Mutating a nanobody against a reverse transcriptase Ty1/copia-type domain-containing protein

The surface covered by this nanobody is made of helices and adjoining loops, drawn from separate stretches of one chain. It belongs to the reverse transcriptase Ty1/copia-type domain-containing protein of Austropuccinia psidii MF-1, and the sequence used may be a single domain of that protein.

Target sequence: MLGVKITHDKNFISLDQQHFIESLLKLYGMGKCKPVSTPLPPQAHMGPASEDELARFKELKISYRSAIGSINYLSTASRPDLSYAVSSLSQFLENPGINHWNNFLHVLKYLNGSQDVGLV

Starting nanobody (VHH): QVQLVQSGGGLVQAGGSLRLSCAASVRVSDLYRMGWYRQAPGKQRELVADILIDGSTNYADSGKGRFTISRDNAKNTVYLQMNRLKPEDTAVYYCHALSQLYYVTEAWGQGTQVTVSS

Structure prediction before any mutation:
Amino acid sequence: MLGVKITHDKNFISLDQQHFIESLLKLYGMGKCKPVSTPLPPQAHMGPASEDELARFKELKISYRSAIGSINYLSTASRPDLSYAVSSLSQFLENPGINHWNNFLHVLKYLNGSQDVGLV
Amino acid sequence: QVQLVQSGGGLVQAGGSLRLSCAASVRVSDLYRMGWYRQAPGKQRELVADILIDGSTNYADSGKGRFTISRDNAKNTVYLQMNRLKPEDTAVYYCHALSQLYYVTEAWGQGTQVTVSS
């Protein structure tokens, strides 16, 4: 750990955000992903998951709730540009499908390309 | 497309050991999850062990304490060390990888027979 905390410097808060984003990308295997310019694809498939999409995601045994919680933290702490994506994805916490998961991964690609957004 | 090539396996007496290997066509350090599944005749394929990108590991109860999964990033290979083998461990073992770099994709190895004689 250990570093010098600069409690009055907004750059310190931004460095914490960048380290969190980097850790989040690494956690989900997205550290070398190709970045994208929007939080969600222009015509994102955000409807209820089909039976096939539910089954495909269930087989992966990934915690959807933990993943959405991480980007929700970012949206409330320093990244309001994520608010719509987080709100949309949060509708499916009870029944996530692979379509919703792929949209979550898209958010991570956006974060990879925009780690400096929200500085100030 | 991730390709997985398995090696190892074969016939071994009960109490013996085997090491299964699975080489990936991409850096294993970039894969979200790699693991081993097994399928005995007439049964559903079941997880044996996996290792996540952060290095954490999970083991099914049937092999816990006897099996060890490991990852060698330099060789792009994941291993399953199986000790104190029992006849109940007889199955085809499959390597599995989950990639999330673009879209969620899965890859499976070709399968390796493990036979444990009593």

All structures and outcomes here are computational predictions, not measurements. Residues are numbered sequentially along each chain, without an antibody numbering scheme. Each candidate is made from, and compared with, the best design so far, called the parent. The first parent is the starting nanobody, which the model cannot place on the target with confidence.

1. With p.Arg27Tyr, predicted binding to the target gets worse. The mutation replaces a positive side chain in the binder's CDR1 with a neutral aromatic one. Neither version has a reliable placement on the target, so there are no contacts to explain the difference. Arg27 stays.

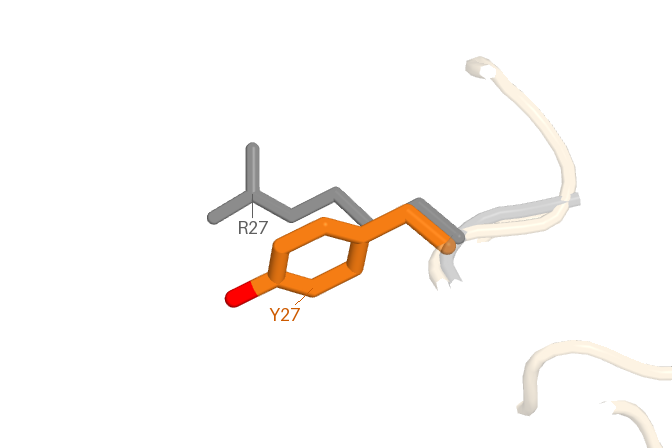
The site of p.Arg27Tyr with the old binder laid onto the new pose, the old side chain gray and the new one orange; target residues, blue in these close-ups, are too distant to be drawn. The close-ups each come from a single predicted structure, whose polar contacts are dashed; the discussion ignores those that don't recur across predictions.

2. Due to p.Val104Ile, the modelled interaction is reinforced. A credible complex now emerges, in which Ile104 of CDR3 rests against the target's Leu60, Ile98 and Trp101 while its backbone hydrogen-bonds to the target's Asn102. Isoleucine is one carbon larger than valine and plausibly fills this hydrophobic patch more completely. This candidate becomes the parent.

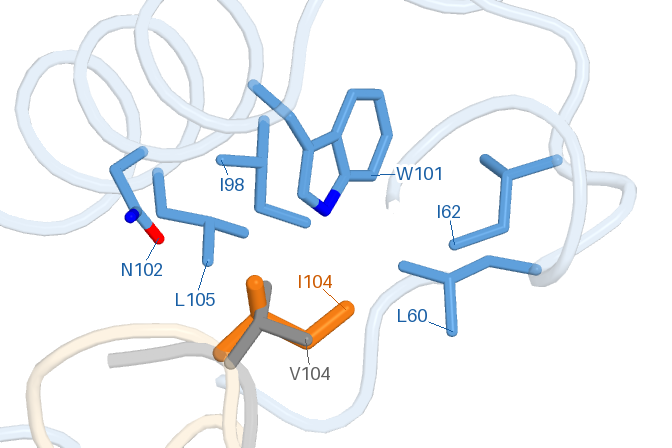
The site of p.Val104Ile, with target residues including Leu60, Ile98, Trp101 and Asn102.

3. The p.Tyr103Asn variant is predicted to bind the target far worse. In the parent, Tyr103 of CDR3 lies against the target's Asn102; with the small amide in its place, the binder no longer settles into a dependable position. Lost packing may contribute, although that contact alone hardly explains so large a drop. Tyr103 is retained.

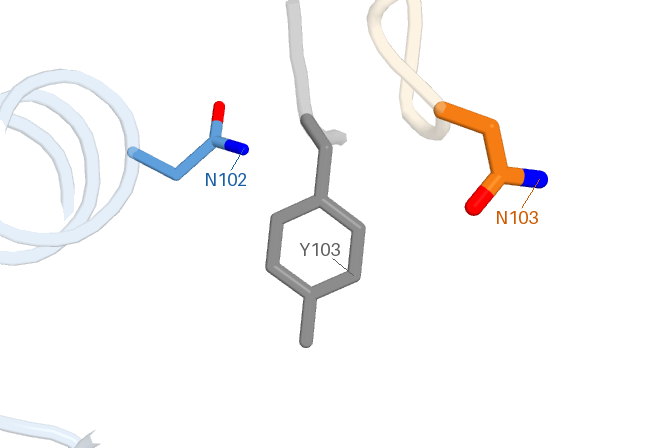
The p.Tyr103Asn variant laid onto the parent's pose, beside the target's Asn102.

4. Given p.Gln100Asn, the model expects greatly improved binding. Like the glutamine before it, this CDR3 asparagine hydrogen-bonds to the target's Tyr28 backbone and Trp101 and touches Leu105, but it also packs against Met30. Elsewhere, the binder's Leu101 reaches the target's Cys33, its Tyr103 meets His106, and its Glu106 forms a salt bridge with Arg56. Shortening the side chain by one methylene while keeping the amide probably lets the loop sit more snugly. The mutation is carried forward.

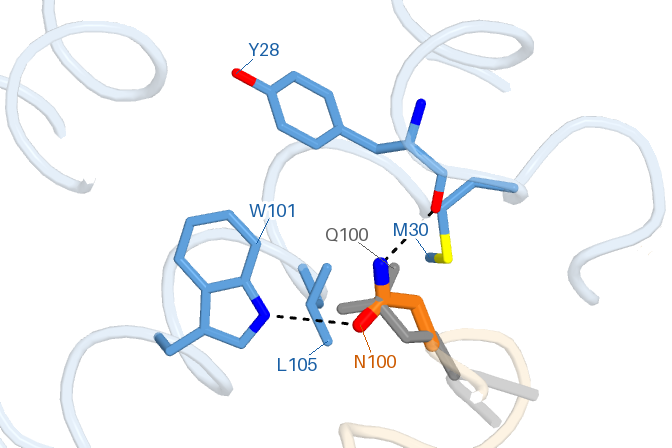
The site of p.Gln100Asn, with the target's Tyr28, Met30, Trp101 and Leu105.

5. Relative to the parent, p.Asn100Ile makes the predicted interaction much weaker. The parent's Asn100 combines hydrogen bonds to the target's Tyr28 and Trp101 with packing against Met30 and Leu105, whereas the isoleucine candidate cannot be placed reliably. Its side chain forms no hydrogen bonds, which suggests that nonpolar bulk is insufficient here despite the hydrophobic neighbours. Asn100 stays.

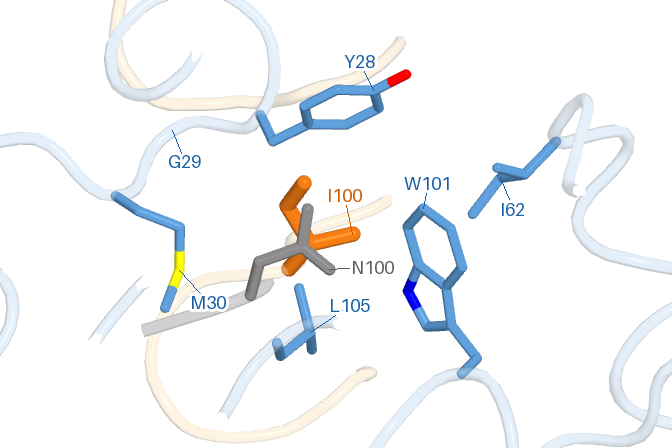
The site of p.Asn100Ile, with target residues including Tyr28, Met30, Trp101 and Leu105.

6. For this binder, p.Tyr103Gln severely hinders predicted binding. In the current parent, Tyr103 lies along the target's Asn102, His106 and Lys109 and hydrogen-bonds to His106. With glutamine, the model loses confidence in the complex. Both neutral amides have now fared poorly here, so hydrogen-bonding capacity alone seems unable to replace the tyrosine. The parent is unchanged.

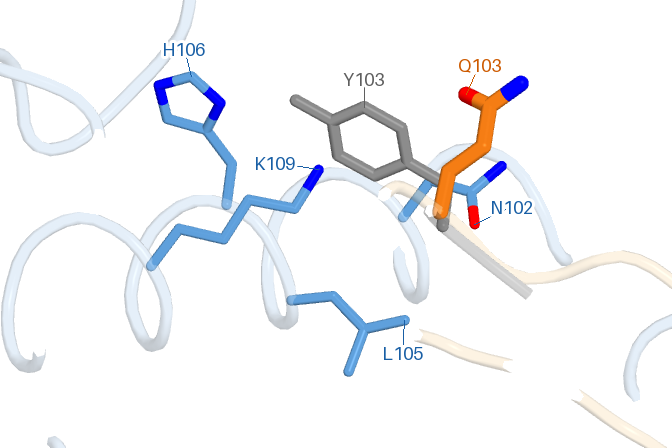
The site of p.Tyr103Gln, with the target's Asn102, Leu105, His106 and Lys109.

7. When it comes to p.Tyr102Asp, predicted binding gets better. The binder's Tyr102, in CDR3, makes no lasting contact with the target, whereas the aspartate forms a salt bridge with Lys109 on a target helix. The gain probably comes from giving an idle position a charge complementary to its neighbour. This candidate is the new parent.

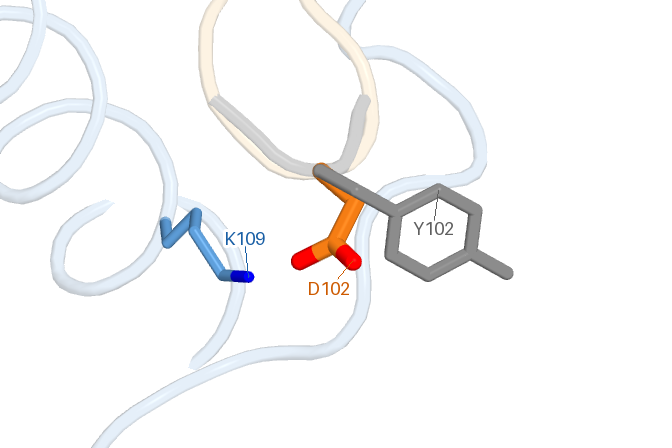
The site of p.Tyr102Asp, with the target's Lys109.

8. Due to p.Ile104Tyr, the computed interaction is undermined. The tyrosine still contacts the target's Leu60 and Ile98 and keeps the backbone hydrogen bond to Asn102, but it loses the packing against Trp101. The binder's Arg33 also gives up its hydrogen bond to the target's Leu60 backbone. A long, flat ring apparently fits this patch less well than a compact branched chain. Ile104 is kept.

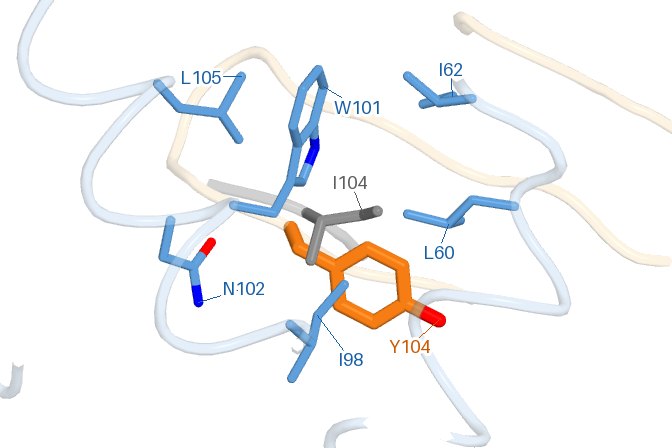
The site of p.Ile104Tyr, with target residues including Leu60, Ile98, Trp101 and Asn102.

9. The p.Tyr32Pro variant binds the target worse in the model. Tyr32 of CDR1 packs against both Tyr28 and Ile62 of the target, while proline only grazes Tyr28. The binder's Ile53 gains contact with the target's Leu27, but its Asp30 stops packing against Lys32 and its Arg33 loses the bond to Leu60. Proline is probably too short to span the site and may also constrain the loop. Tyr32 stays.

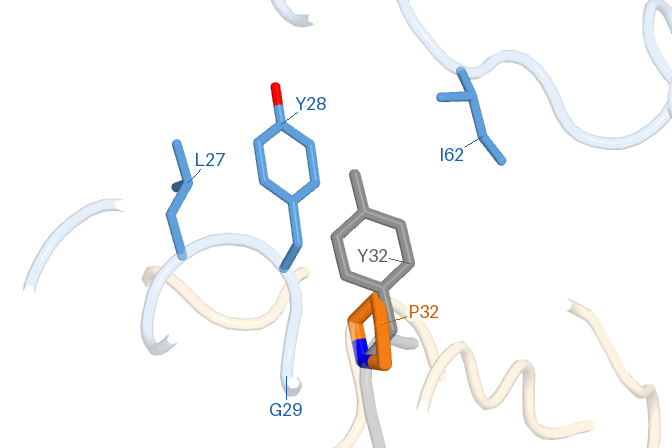
The site of p.Tyr32Pro, with the target's Leu27, Tyr28, Gly29 and Ile62.

10. Given p.Asn100Asp, the model expects sharply diminished binding. The shape hardly changes, yet no trustworthy complex remains. Unlike asparagine, a charged aspartate side chain cannot donate a hydrogen bond, as it would need to if its partner is the backbone carbonyl of the target's Tyr28. Burying a charge beside the target's Met30 and Leu105 is also likely to be costly. The parent keeps Asn100.

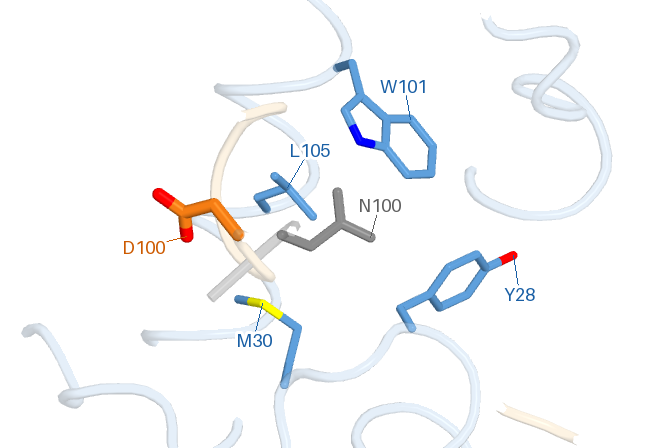
The p.Asn100Asp variant laid onto the parent's pose, with the target's Tyr28, Met30, Trp101 and Leu105.

11. Compared with the parent, p.Tyr32Met makes the predicted interaction weaker. Methionine keeps the contact with the target's Tyr28 but misses Ile62, and the binder's Asp30 again ceases to pack against the target's Lys32. Hydrophobicity alone seems insufficient: a narrow, flexible chain covers less of this site than a broad ring. The mutation is dropped.

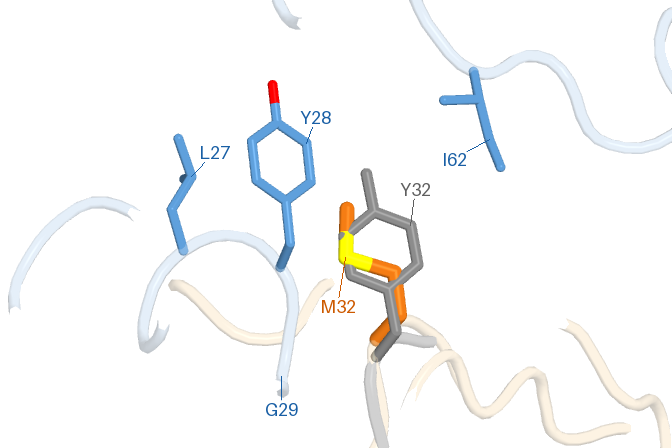
The site of p.Tyr32Met, with the target's Leu27, Tyr28, Gly29 and Ile62.

12. For this binder, p.Tyr103Glu is roughly neutral for predicted binding. Glutamate still packs against the target's Asn102 but loses tyrosine's contacts with His106 and Lys109. The binder's Ile53 picks up the target's Leu27, while its Leu101 leaves Met30. These contacts do not explain why glutamate is tolerated when the amides, tested in earlier parents, are not. Attraction to the target's nearby Lys109 might compensate, although no salt bridge appears. Tyr103 remains.

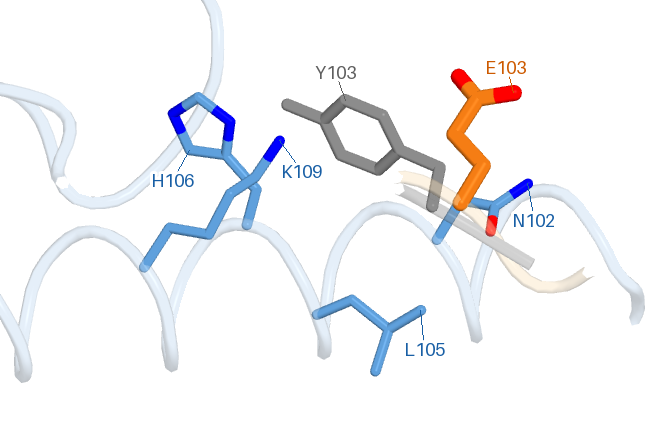
The site of p.Tyr103Glu, with the target's Asn102, Leu105, His106 and Lys109.

13. With p.Ile104Gly, predicted binding gets far worse. Removing the side chain abandons the target's Leu60, Ile98 and Trp101, leaving only glancing contact with Asn102 and Leu105, and the backbone hydrogen bond goes too. The binder's Glu106 also comes close to the target's like-charged Glu59. Together with valine and tyrosine, this result suggests a hydrophobic anchor point that is sensitive to size and shape. Ile104 stays.

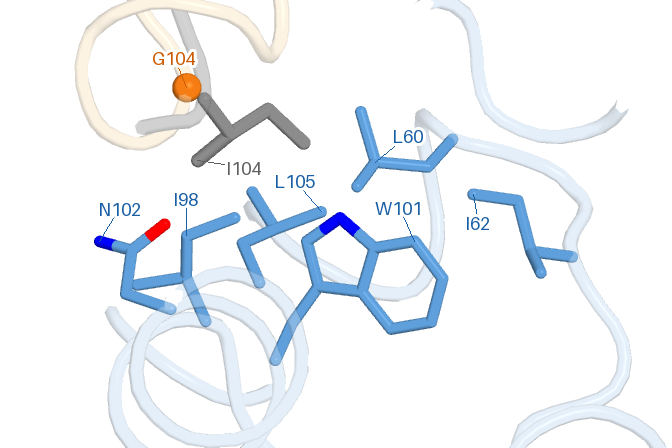
The site of p.Ile104Gly, with target residues including Leu60, Ile98, Trp101, Asn102 and Leu105.

14. After p.Tyr32Phe, the modelled interaction is essentially undisturbed. Phenylalanine packs against the target's Tyr28 and Ile62 just as tyrosine does, and the binder's Ile53 gains contact with the target's Leu27. Set beside proline and methionine, this implies that the ring matters and the hydroxyl is dispensable. With no clear gain, the parent keeps Tyr32.

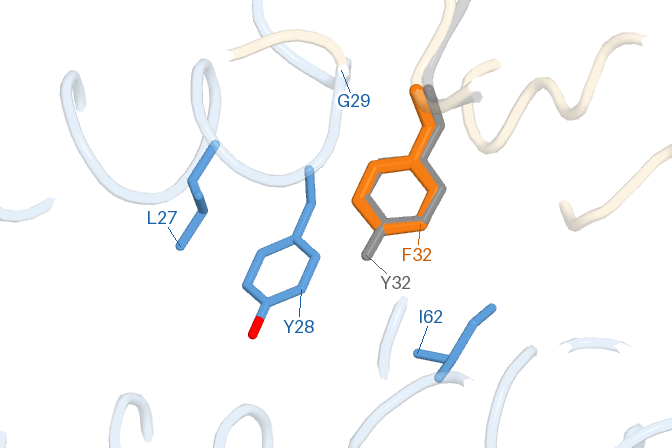
The site of p.Tyr32Phe, with the target's Leu27, Tyr28, Gly29 and Ile62.

15. The p.Asn100Trp variant is expected to bind worse, though the loss is smaller than with isoleucine or aspartate. Tryptophan keeps a hydrogen bond to the target's Tyr28 backbone and packs against Met30, Ile62, Trp101 and Leu105, but the hydrogen bond to Trp101 disappears. The binder's Ile104 gains packing against the target's Asn102, while its Asp30 loses packing against Lys32. The indole NH may preserve part of the amide's role, with the added bulk failing to replace the rest. Asn100 is retained.

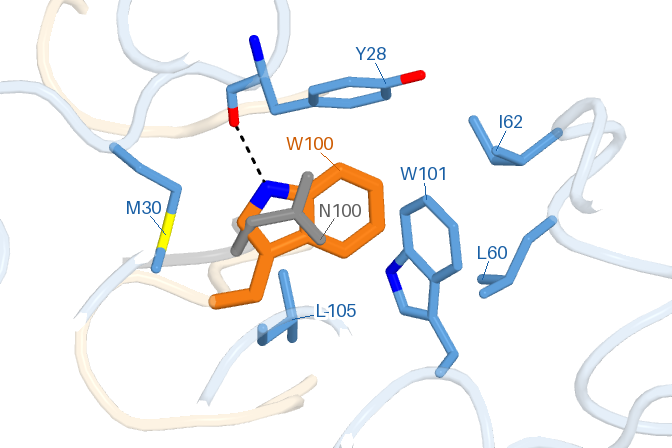
The site of p.Asn100Trp, with target residues including Tyr28, Met30, Ile62, Trp101 and Leu105.

16. Given p.Arg33Leu, the model expects largely unaltered binding. This CDR1 position trades a hydrogen bond to the target's Leu60 backbone for packing against Ile62. In the framework, the binder's Tyr37 now hydrogen-bonds to the target's Arg56 and touches Glu59, but its Arg45 approaches the like-charged Arg56. The gains and losses appear to cancel, and Arg33 stays.

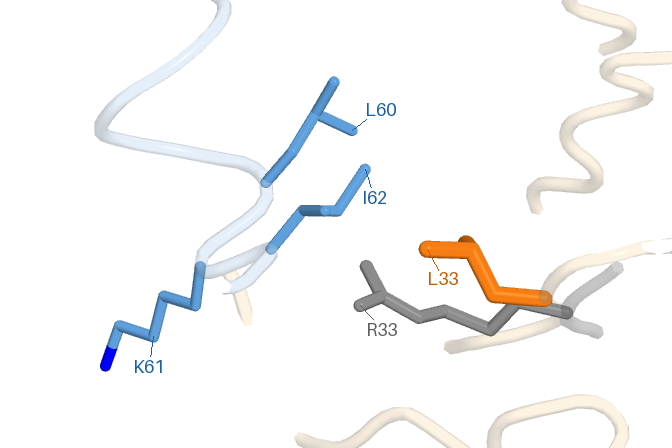
The site of p.Arg33Leu, with the target's Leu60, Lys61 and Ile62.

17. Relative to the parent, p.Leu101Ala makes the predicted interaction neither clearly stronger nor weaker. Leu101 of CDR3 lies against Met30, Lys32 and Cys33 in a target loop, whereas alanine only brushes Gly29, Met30, Cys33 and Lys109. The leucine's packing therefore seems to contribute little, a reminder that a contact need not be an important one. The parent keeps Leu101.

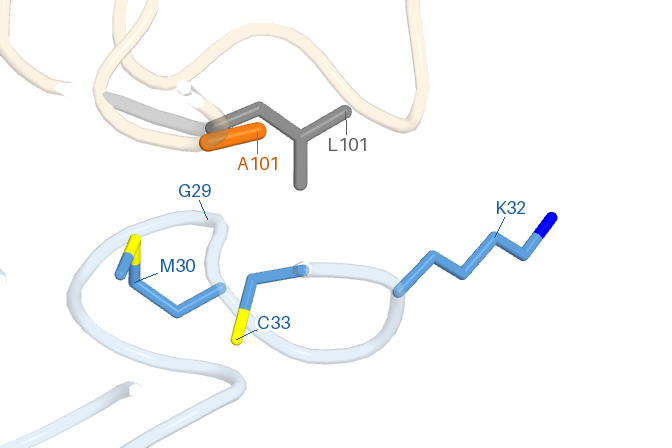
The site of p.Leu101Ala, with the target's Gly29, Met30, Lys32 and Cys33.

The best design overall is candidate 7, carrying p.Gln100Asn + p.Tyr102Asp + p.Val104Ile, all in CDR3. It has a confidently modelled interface and is predicted to bind far better than the starting nanobody.

Final sequence: QVQLVQSGGGLVQAGGSLRLSCAASVRVSDLYRMGWYRQAPGKQRELVADILIDGSTNYADSGKGRFTISRDNAKNTVYLQMNRLKPEDTAVYYCHALSNLDYITEAWGQGTQVTVSS

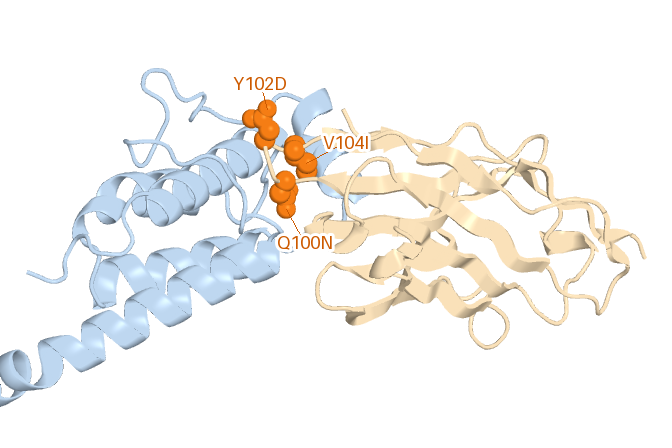
The whole final complex, with the target pale blue, the binder pale orange and the side chains that differ from the start shown as orange spheres.

For this target, the predictions favor an interface carried by CDR3 and supported by CDR1. Binder position 104 is best served by isoleucine, a medium-sized, branched hydrophobic side chain set against the target's Leu60, Ile98 and Trp101. Position 100 favors a short neutral amide that hydrogen-bonds to the target's Tyr28 backbone and Trp101. Aspartate at binder position 102 complements the target's Lys109, and an aromatic ring at position 32 spans the target's Tyr28 and Ile62. Tyrosine suits binder position 103, along the target's Asn102, His106 and Lys109, although glutamate does about as well. Positions 33 and 101 appear more forgiving, accepting leucine and alanine respectively.

The predictions argue against smaller side chains or a bulky tyrosine at binder position 104, against negative charge, a purely nonpolar side chain or extra size at 100, against neutral amides at 103, and against losing the ring at 32.